Scientist: What surface does this nanobody cover on its target, an HPt domain-containing protein from a Candidatus Rokubacteria bacterium?

The target sequence is: MAEQDVDGECPIDLESAREYAGDDEALLCELFAVFLREARGHVTALRDAFRAGRAGDVMDLAHTLKGSLRLLGAPATALLAEQLEIGGRSSQLEGLGPVVEQFDREMARLFQWVETRLTTPAPGKTIAPETA

The starting nanobody is: QVQLQESGGGLVQAGGSLRLSCAASGSDFILYIVDWDRQAPGKQRELVATIFRGGTTNYADSVKGRFTISRDNAKNTVYLQMNSLKPEDTAVYYCNALIRPADGRFKDYWGQGTQVTVSS

Predicted structure:
Amino acid sequence: MAEQDVDGECPIDLESAREYAGDDEALLCELFAVFLREARGHVTALRDAFRAGRAGDVMDLAHTLKGSLRLLGAPATALLAEQLEIGGRSSQLEGLGPVVEQFDREMARLFQWVETRLTTPAPGKTIAPETA
Amino acid sequence: QVQLQESGGGLVQAGGSLRLSCAASGSDFILYIVDWDRQAPGKQRELVATIFRGGTTNYADSVKGRFTISRDNAKNTVYLQMNSLKPEDTAVYYCNALIRPADGRFKDYWGQGTQVTVSS
């Protein structure tokens, strides 16, 4: 299963992500690390706000997630966040349950992909930069 | 805390120009994405222009060639230069920013909007 998951669909347009970061590889790695640290909490908070009918919170969290996803080169997932943002802004959350479920699935794929990318060094002998 | 301050809206005749500003102030922070959106009466909010930290820009088809988004990092300010304005550009314009403050969390900020009215 592992080869097909990695090769079958890349959820991130890495060329765009590099360009948006100004071709700064260290910044891009930092953006990936911050994404893993923060976005799970935002996704959980968004789901909780949706279930509670707190449309303003859905709007705010979805907009922030949309921005993060655009920056990381994940426009398809950003589009799902945009749908949730629009629903929150108009206070029309009815019928968005399937969008929330799809968004959760796509975010889980992104977390897995980003974690794999950060923990799977490129072919070569160089160990991570020395800290000692 | 980061605050966004918009300015530059107003009334202008068709064919004229306006320059909108979105100034960010506060503690140490990084502006990652700044969008200008607009909303005309009875319409959905529309993304007009985007600038990323790396300098890449993007524009809605309806404004390409007429509007220019730019940033001045020394002032933490993003501009929207609007030339050859048309009555259909009449809308409330919003500045939205994805920011990382010194505490390391991404946060999203909105301005309150500024009215642009283009008369025939």

Colleague: A mostly helical face, where the target's Tyr20, Leu27, Leu31, Val34 and Leu71 offer hydrophobic surface, and Glu30, Arg37, Glu38, His63, Thr64 and Arg70 offer polar partners. Numbering is sequential along each chain, with no antibody scheme. All structures and binding changes here are computed predictions, not laboratory measurements.

Scientist: Take Y32V+D35Y, in CDR1. The binder's Tyr32 rests against target Leu27, Leu31 and Leu71, and its Asp35 forms a salt bridge with target Arg70. What happens?

Colleague: Predicted affinity is far lower, and no reliable binding position emerges. Valine probably covers the leucines less well, and tyrosine cannot supply aspartate's charge, but either substitution could be responsible. The starting design stays.

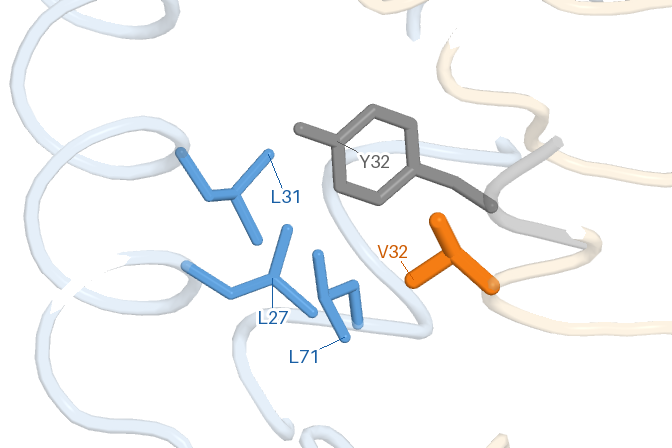
Y32V beside target Leu27, Leu31 and Leu71, with the old side chain gray, the new one orange and target residues blue. Dashes in these pictures mark polar contacts in a single prediction; a bond that most other predictions lack is treated as absent in the text.

Scientist: What about I33V+L98I? Binder Ile33 touches target Gly67, Arg70 and Leu71, while Leu98 in CDR3 touches Gly67.

Colleague: Predicted affinity is essentially unchanged, so neither is kept. Val33 retains only Leu71, while Ile98 reaches both Gly67 and Leu71. These similar hydrophobic side chains seem to redistribute the packing without improving it.

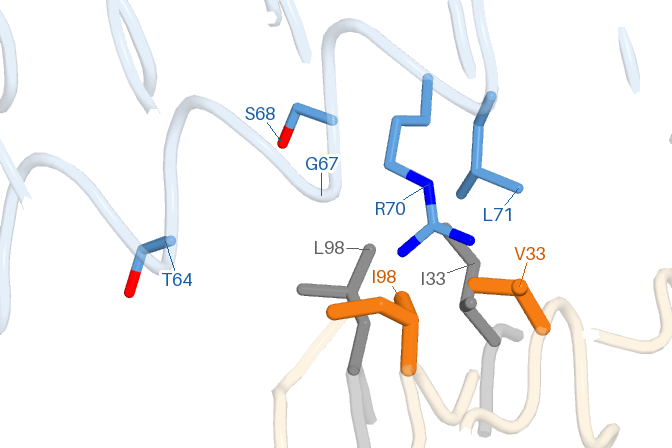
I33V+L98I near target Thr64, Gly67, Ser68, Arg70 and Leu71.

Scientist: And G104K? Gly104 in CDR3 makes a backbone hydrogen bond to target Arg37.

Colleague: This is expected to be a far stronger binder and becomes the best design so far. Lys104 keeps that bond and lies against target Glu30. Binder Arg105 gains a salt bridge to target Glu38, and binder Phe106 reaches target Phe35 and Ser68. Replacing flexible glycine may steady the loop, and a positive charge plausibly suits the nearby glutamates.

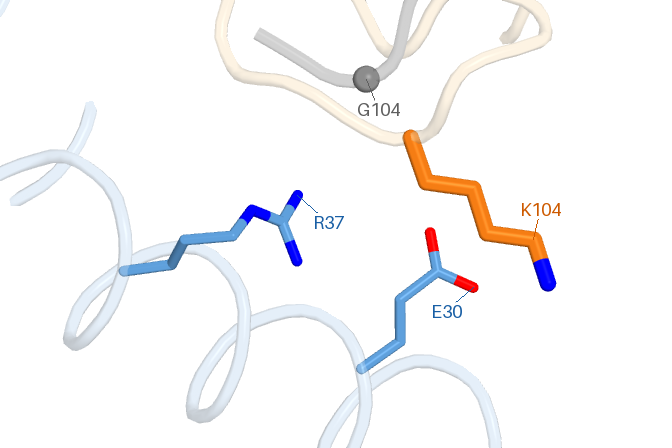
G104K with target Glu30 and Arg37.

Scientist: On that background, how does I33T+D108S fare? Binder Ile33 sits against target Gly67, Arg70 and Leu71, while Asp108 in CDR3 only grazes target His63 and Thr64.

Colleague: The pair is predicted to destabilize the complex severely and is dropped. There is no dependable arrangement to inspect. Threonine may put a hydroxyl where hydrophobic packing is needed, though the two effects cannot be separated here.

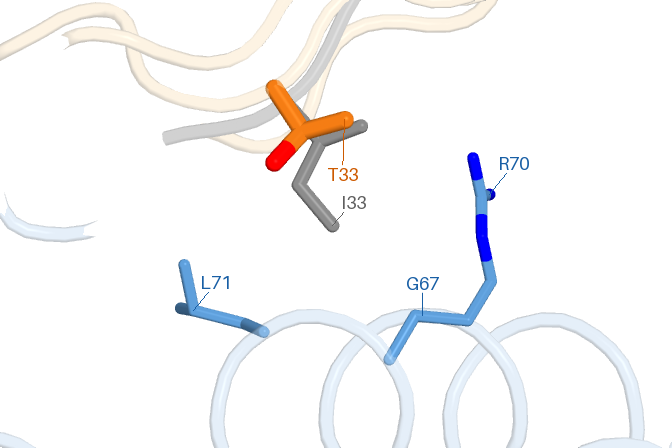
I33T overlaid on the earlier design's pose, beside target Gly67, Arg70 and Leu71.

Scientist: What of F52M+L98F? Phe52 in CDR2 contacts target Tyr20 and Leu71, and binder Leu98 lies over target Gly67.

Colleague: Predicted affinity is much lower than for the best design so far, and the nanobody's placement becomes uncertain. Methionine lacks the flat aromatic face, while phenylalanine may be too bulky against the helix at Gly67. Either could matter.

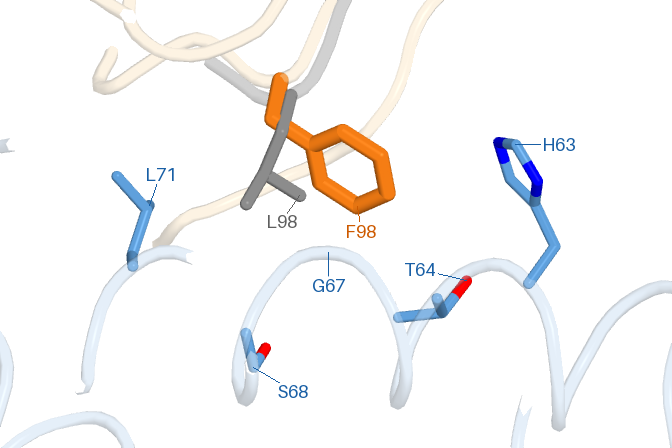
L98F near target His63, Thr64, Gly67, Ser68 and Leu71.

Scientist: Consider T56S+K104G. Thr56 in CDR2 hydrogen-bonds to target Glu19 and touches Tyr20; binder Lys104 meets target Glu30 and Arg37.

Colleague: That is predicted to diminish binding greatly, so Thr56 and Lys104 stay. Ser56 preserves threonine's contacts, but Gly104 has no stable contact, and binder Phe106 loses target Phe35 and Ser68. Undoing the earlier gain at position 104 is the likelier cause.

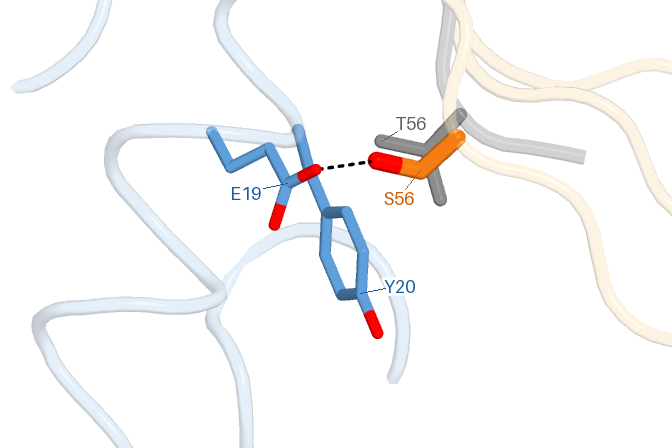
T56S with target Glu19 and Tyr20.

Scientist: How about Y32F+N96I? Binder Tyr32 covers target Leu27, Leu31 and Leu71, and Asn96 in CDR3 touches and hydrogen-bonds to target His63.

Colleague: It is expected to be a much weaker binder and is set aside. Phe32 still covers those leucines, whereas Ile96 makes no lasting contact. That suggests the lost His63 bond matters, although tyrosine's missing hydroxyl could contribute.

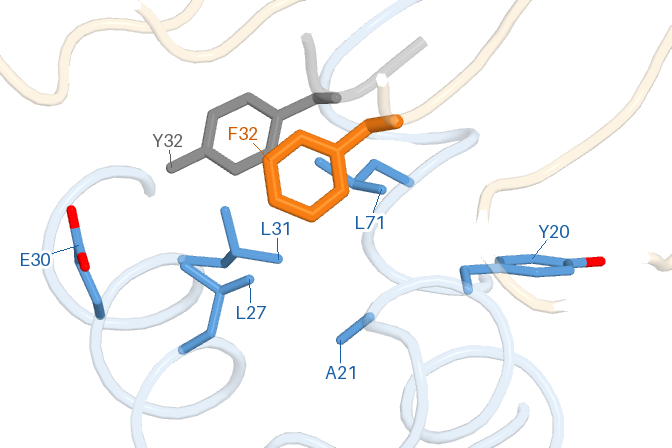
Y32F among target residues including Leu27, Leu31 and Leu71.

Scientist: And R53I+D108S? Arg53 in CDR2 leans on target Leu27 and hydrogen-bonds to the backbone of target Ala21. Binder Asp108 just brushes target His63 and Thr64.

Colleague: Together they are predicted to stabilize the complex, and both carry forward. Ile53 keeps the Leu27 contact, while Ser108 hydrogen-bonds to His63 and Thr64, including through backbone groups. Small serine may fit closer to that helix, and isoleucine suits a leucine neighbor, but neither earns sole credit. The gain comes even though binder Lys104 leaves target Glu30 and binder Arg105 loses its salt bridge.

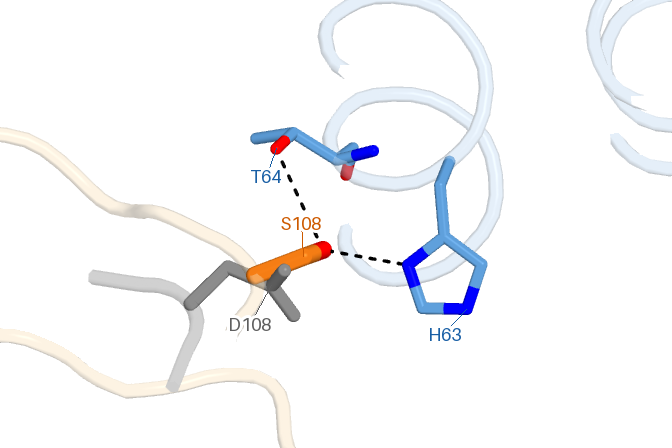
D108S beside target His63 and Thr64.

Scientist: What does K107D+S108D do? Binder Lys107 hardly reaches target Thr64, and Ser108 makes those hydrogen bonds.

Colleague: Against the best design so far, predicted affinity is far lower. Asp107 has no steady partner. Asp108 still touches His63 and bonds to Thr64, but the rest of serine's network disappears. That loss, or the added negative charge on a loop near target glutamates, may explain it.

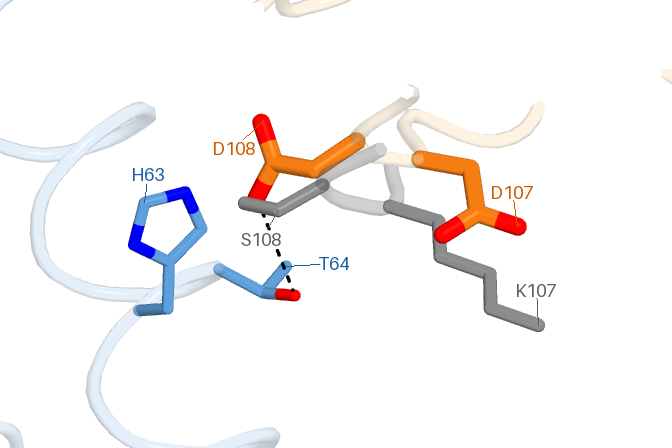
K107D+S108D near target His63 and Thr64.

Scientist: What about F52Q alone, replacing the binder ring that contacts target Tyr20 and Leu71?

Colleague: This substitution is predicted to diminish binding sharply, so Phe52 remains. Gln52 touches Tyr20 but not Leu71, and binder Ser108 loses its bond to target His63. A large hydrophobic group spanning Tyr20 and Leu71 appears important.

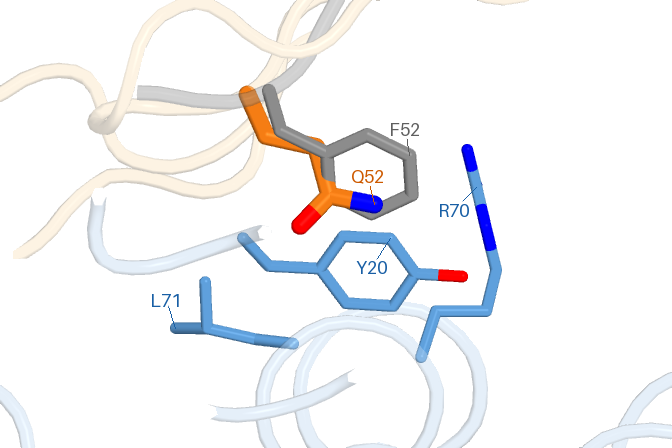
F52Q with target Tyr20, Arg70 and Leu71.

Scientist: Take L98F+F106Q. Binder Leu98 now touches target Thr64 and Gly67. Binder Phe106 rests on target Leu31 and Val34, with a backbone hydrogen bond to Glu38.

Colleague: A far weaker binder is expected, and neither substitution survives. With no trustworthy placement, I can only infer crowding at position 98, a polar amide on hydrophobic surface at 106, or both.

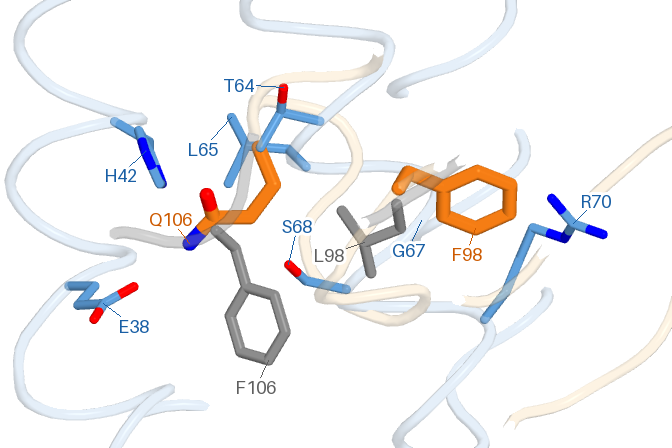
L98F+F106Q overlaid on the earlier design's pose, near target residues including Glu38, Thr64 and Gly67.

Scientist: And G54P? Gly54 in CDR2 shares a backbone-to-backbone hydrogen bond with target Tyr20.

Colleague: Proline is predicted to destabilize the complex greatly, so glycine stays. Pro54 touches target Tyr20 and Gly22, but the backbone bond is gone. Binder Ile53 also leaves target Leu27, and binder Thr56 loses its bond to target Glu19. Proline has no amide hydrogen and restricts the backbone, which probably distorts this turn.

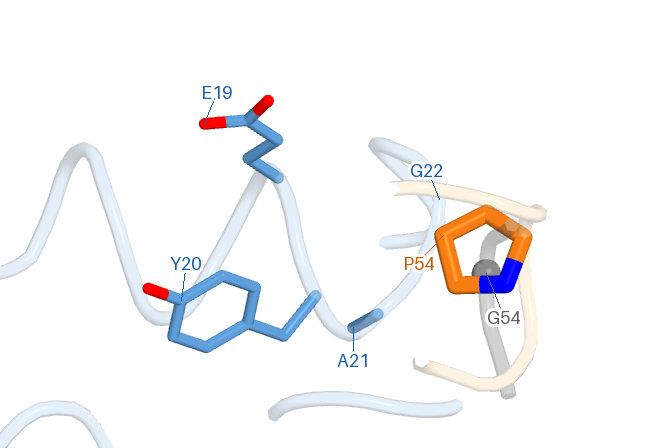
G54P beside target Glu19, Tyr20, Ala21 and Gly22.

Scientist: How does R105G+F106R fare? Binder Arg105 lies against target Glu38, and Phe106 has its contacts with target Leu31, Val34 and Glu38.

Colleague: Predicted affinity is much lower, with no convincing bound arrangement, and the pair is discarded. Glycine may loosen the loop, while arginine brings charge to a hydrophobic patch. Their shares are unknown.

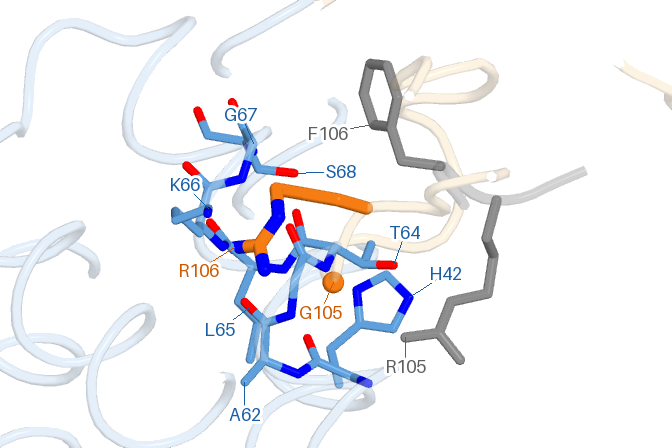
R105G+F106R overlaid on the earlier design's pose, near target His42 and Leu61 through Ser68.

Scientist: What of F52L+T56Q? Binder Phe52 spans target Tyr20 and Leu71; binder Thr56 touches target Glu19 and Tyr20, hydrogen-bonding to the former.

Colleague: This is expected to be a much weaker binder than the best design so far. Both new residues touch only Tyr20. Losing Leu71 echoes F52Q and suggests that hydrophobicity without the ring's reach is insufficient, though Gln56 may also cost something.

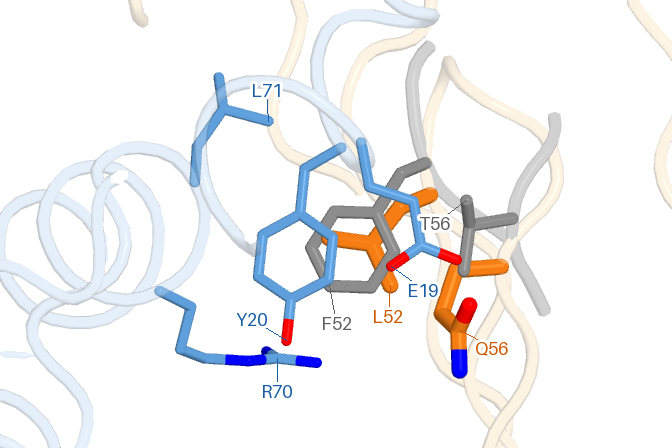
F52L+T56Q with target Glu19, Tyr20, Arg70 and Leu71.

Scientist: And T56Y, replacing that same threonine against target Glu19 and Tyr20?

Colleague: Predicted affinity is about the same, and threonine is retained. Tyr56 lies against both residues without the Glu19 hydrogen bond, so that bond seems dispensable when the packing remains.

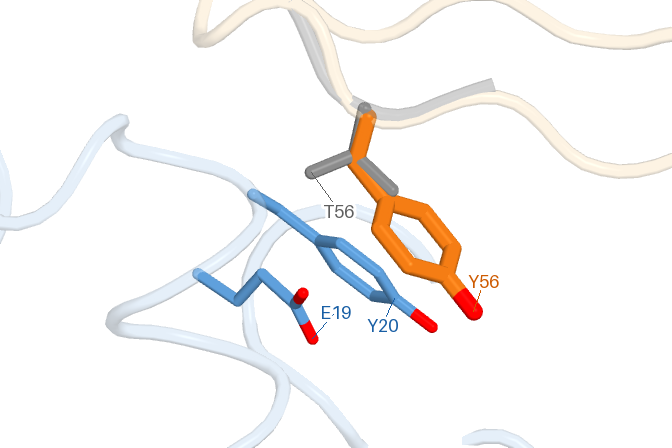
T56Y beside target Glu19 and Tyr20.

Scientist: Consider Y32N+D35G. Binder Tyr32 now contacts target Leu31 and Leu71, and binder Asp35 pairs with target Arg70.

Colleague: These are predicted to diminish binding heavily and are not adopted. No reliable complex emerges. As with Y32V+D35Y, the aromatic cover and the negative charge vanish together, so either loss could explain it.

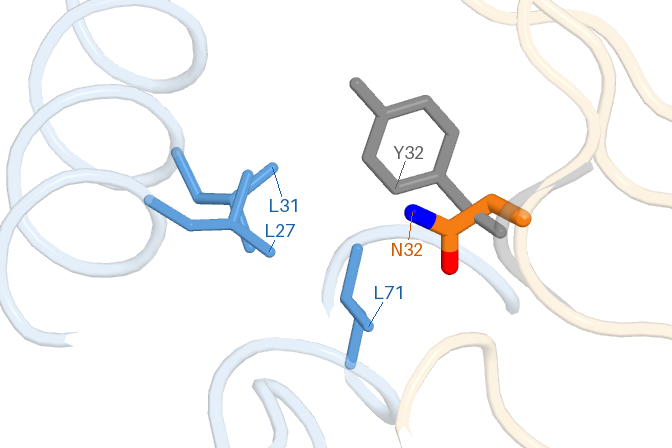
Y32N overlaid on the earlier design's pose, near target Leu27, Leu31 and Leu71.

Scientist: What about L31I+F106I? The binder's own Leu31, in CDR1, has no stable target contact. Its Phe106 touches the target's Leu31 and Val34 and bonds through its backbone to Glu38.

Colleague: The pair is predicted to boost binding and is kept. Ile31 also lacks a steady contact, while Ile106 retains Val34 and the Glu38 bond but loses target Leu31. Some contacts with target His63 and Thr64 go too. The contacts don't explain this gain, and neither substitution is isolated.

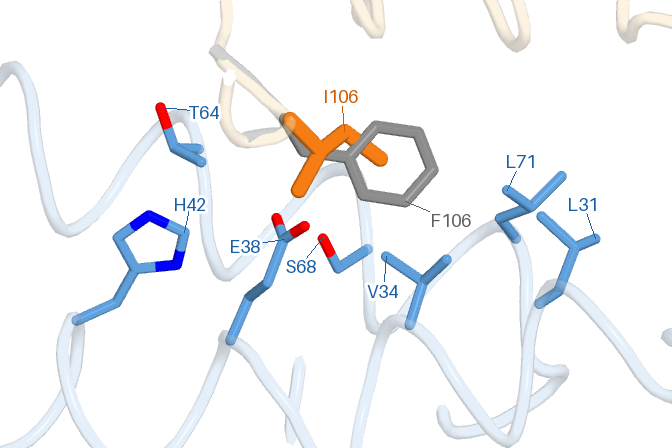
F106I among target residues including Leu31, Val34 and Glu38.

Scientist: Which design is best overall?

Colleague: The one carrying L31I+R53I+G104K+F106I+D108S. Its predicted affinity is far higher than the starting nanobody's, and its interface is modelled with confidence.

Its sequence is: QVQLQESGGGLVQAGGSLRLSCAASGSDFIIYIVDWDRQAPGKQRELVATIFIGGTTNYADSVKGRFTISRDNAKNTVYLQMNSLKPEDTAVYYCNALIRPADKRIKSYWGQGTQVTVSS

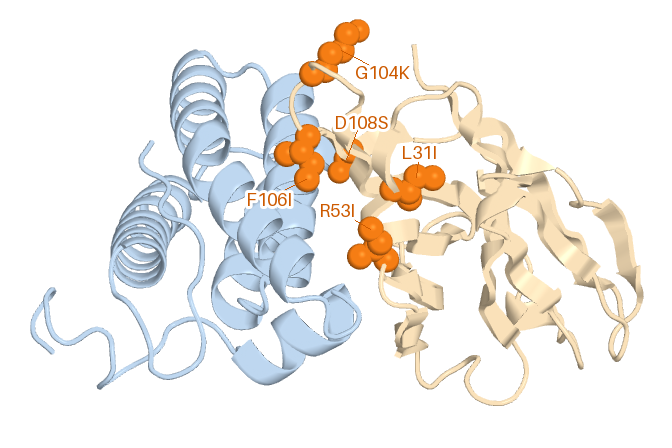
The whole final complex, with the target pale blue, the binder pale orange and side chains that differ from the start as orange spheres.

Scientist: So what does this target want from a binder?

Colleague: The predictions favor hydrophobic cover around target Leu71 from binder Tyr32, Ile33 and Phe52, with the clearest case for the ring at 52. They favor binder Gly54 for its backbone bond to target Tyr20, and lysine over glycine at 104, perhaps for loop shape, since Lys104 ends up without a steady contact.

Paired substitutions give less certain support to binder Asp35 opposite target Arg70, binder Asn96 and a small, neutral Ser108 by target His63 and Thor64, and, in the binder's hydrophobic contacts, isoleucine at 53, leucine or isoleucine at 98, and isoleucine or phenylalanine at 106. Position 56 accepts threonine or tyrosine.

The predictions argue against proline at 54 and glutamine at 52. With the caution due to paired changes, they also disfavor other nonaromatic residues at 52, small ones at 32, phenylalanine at 98, polar or charged ones at 106, and aspartates at 107 and 108.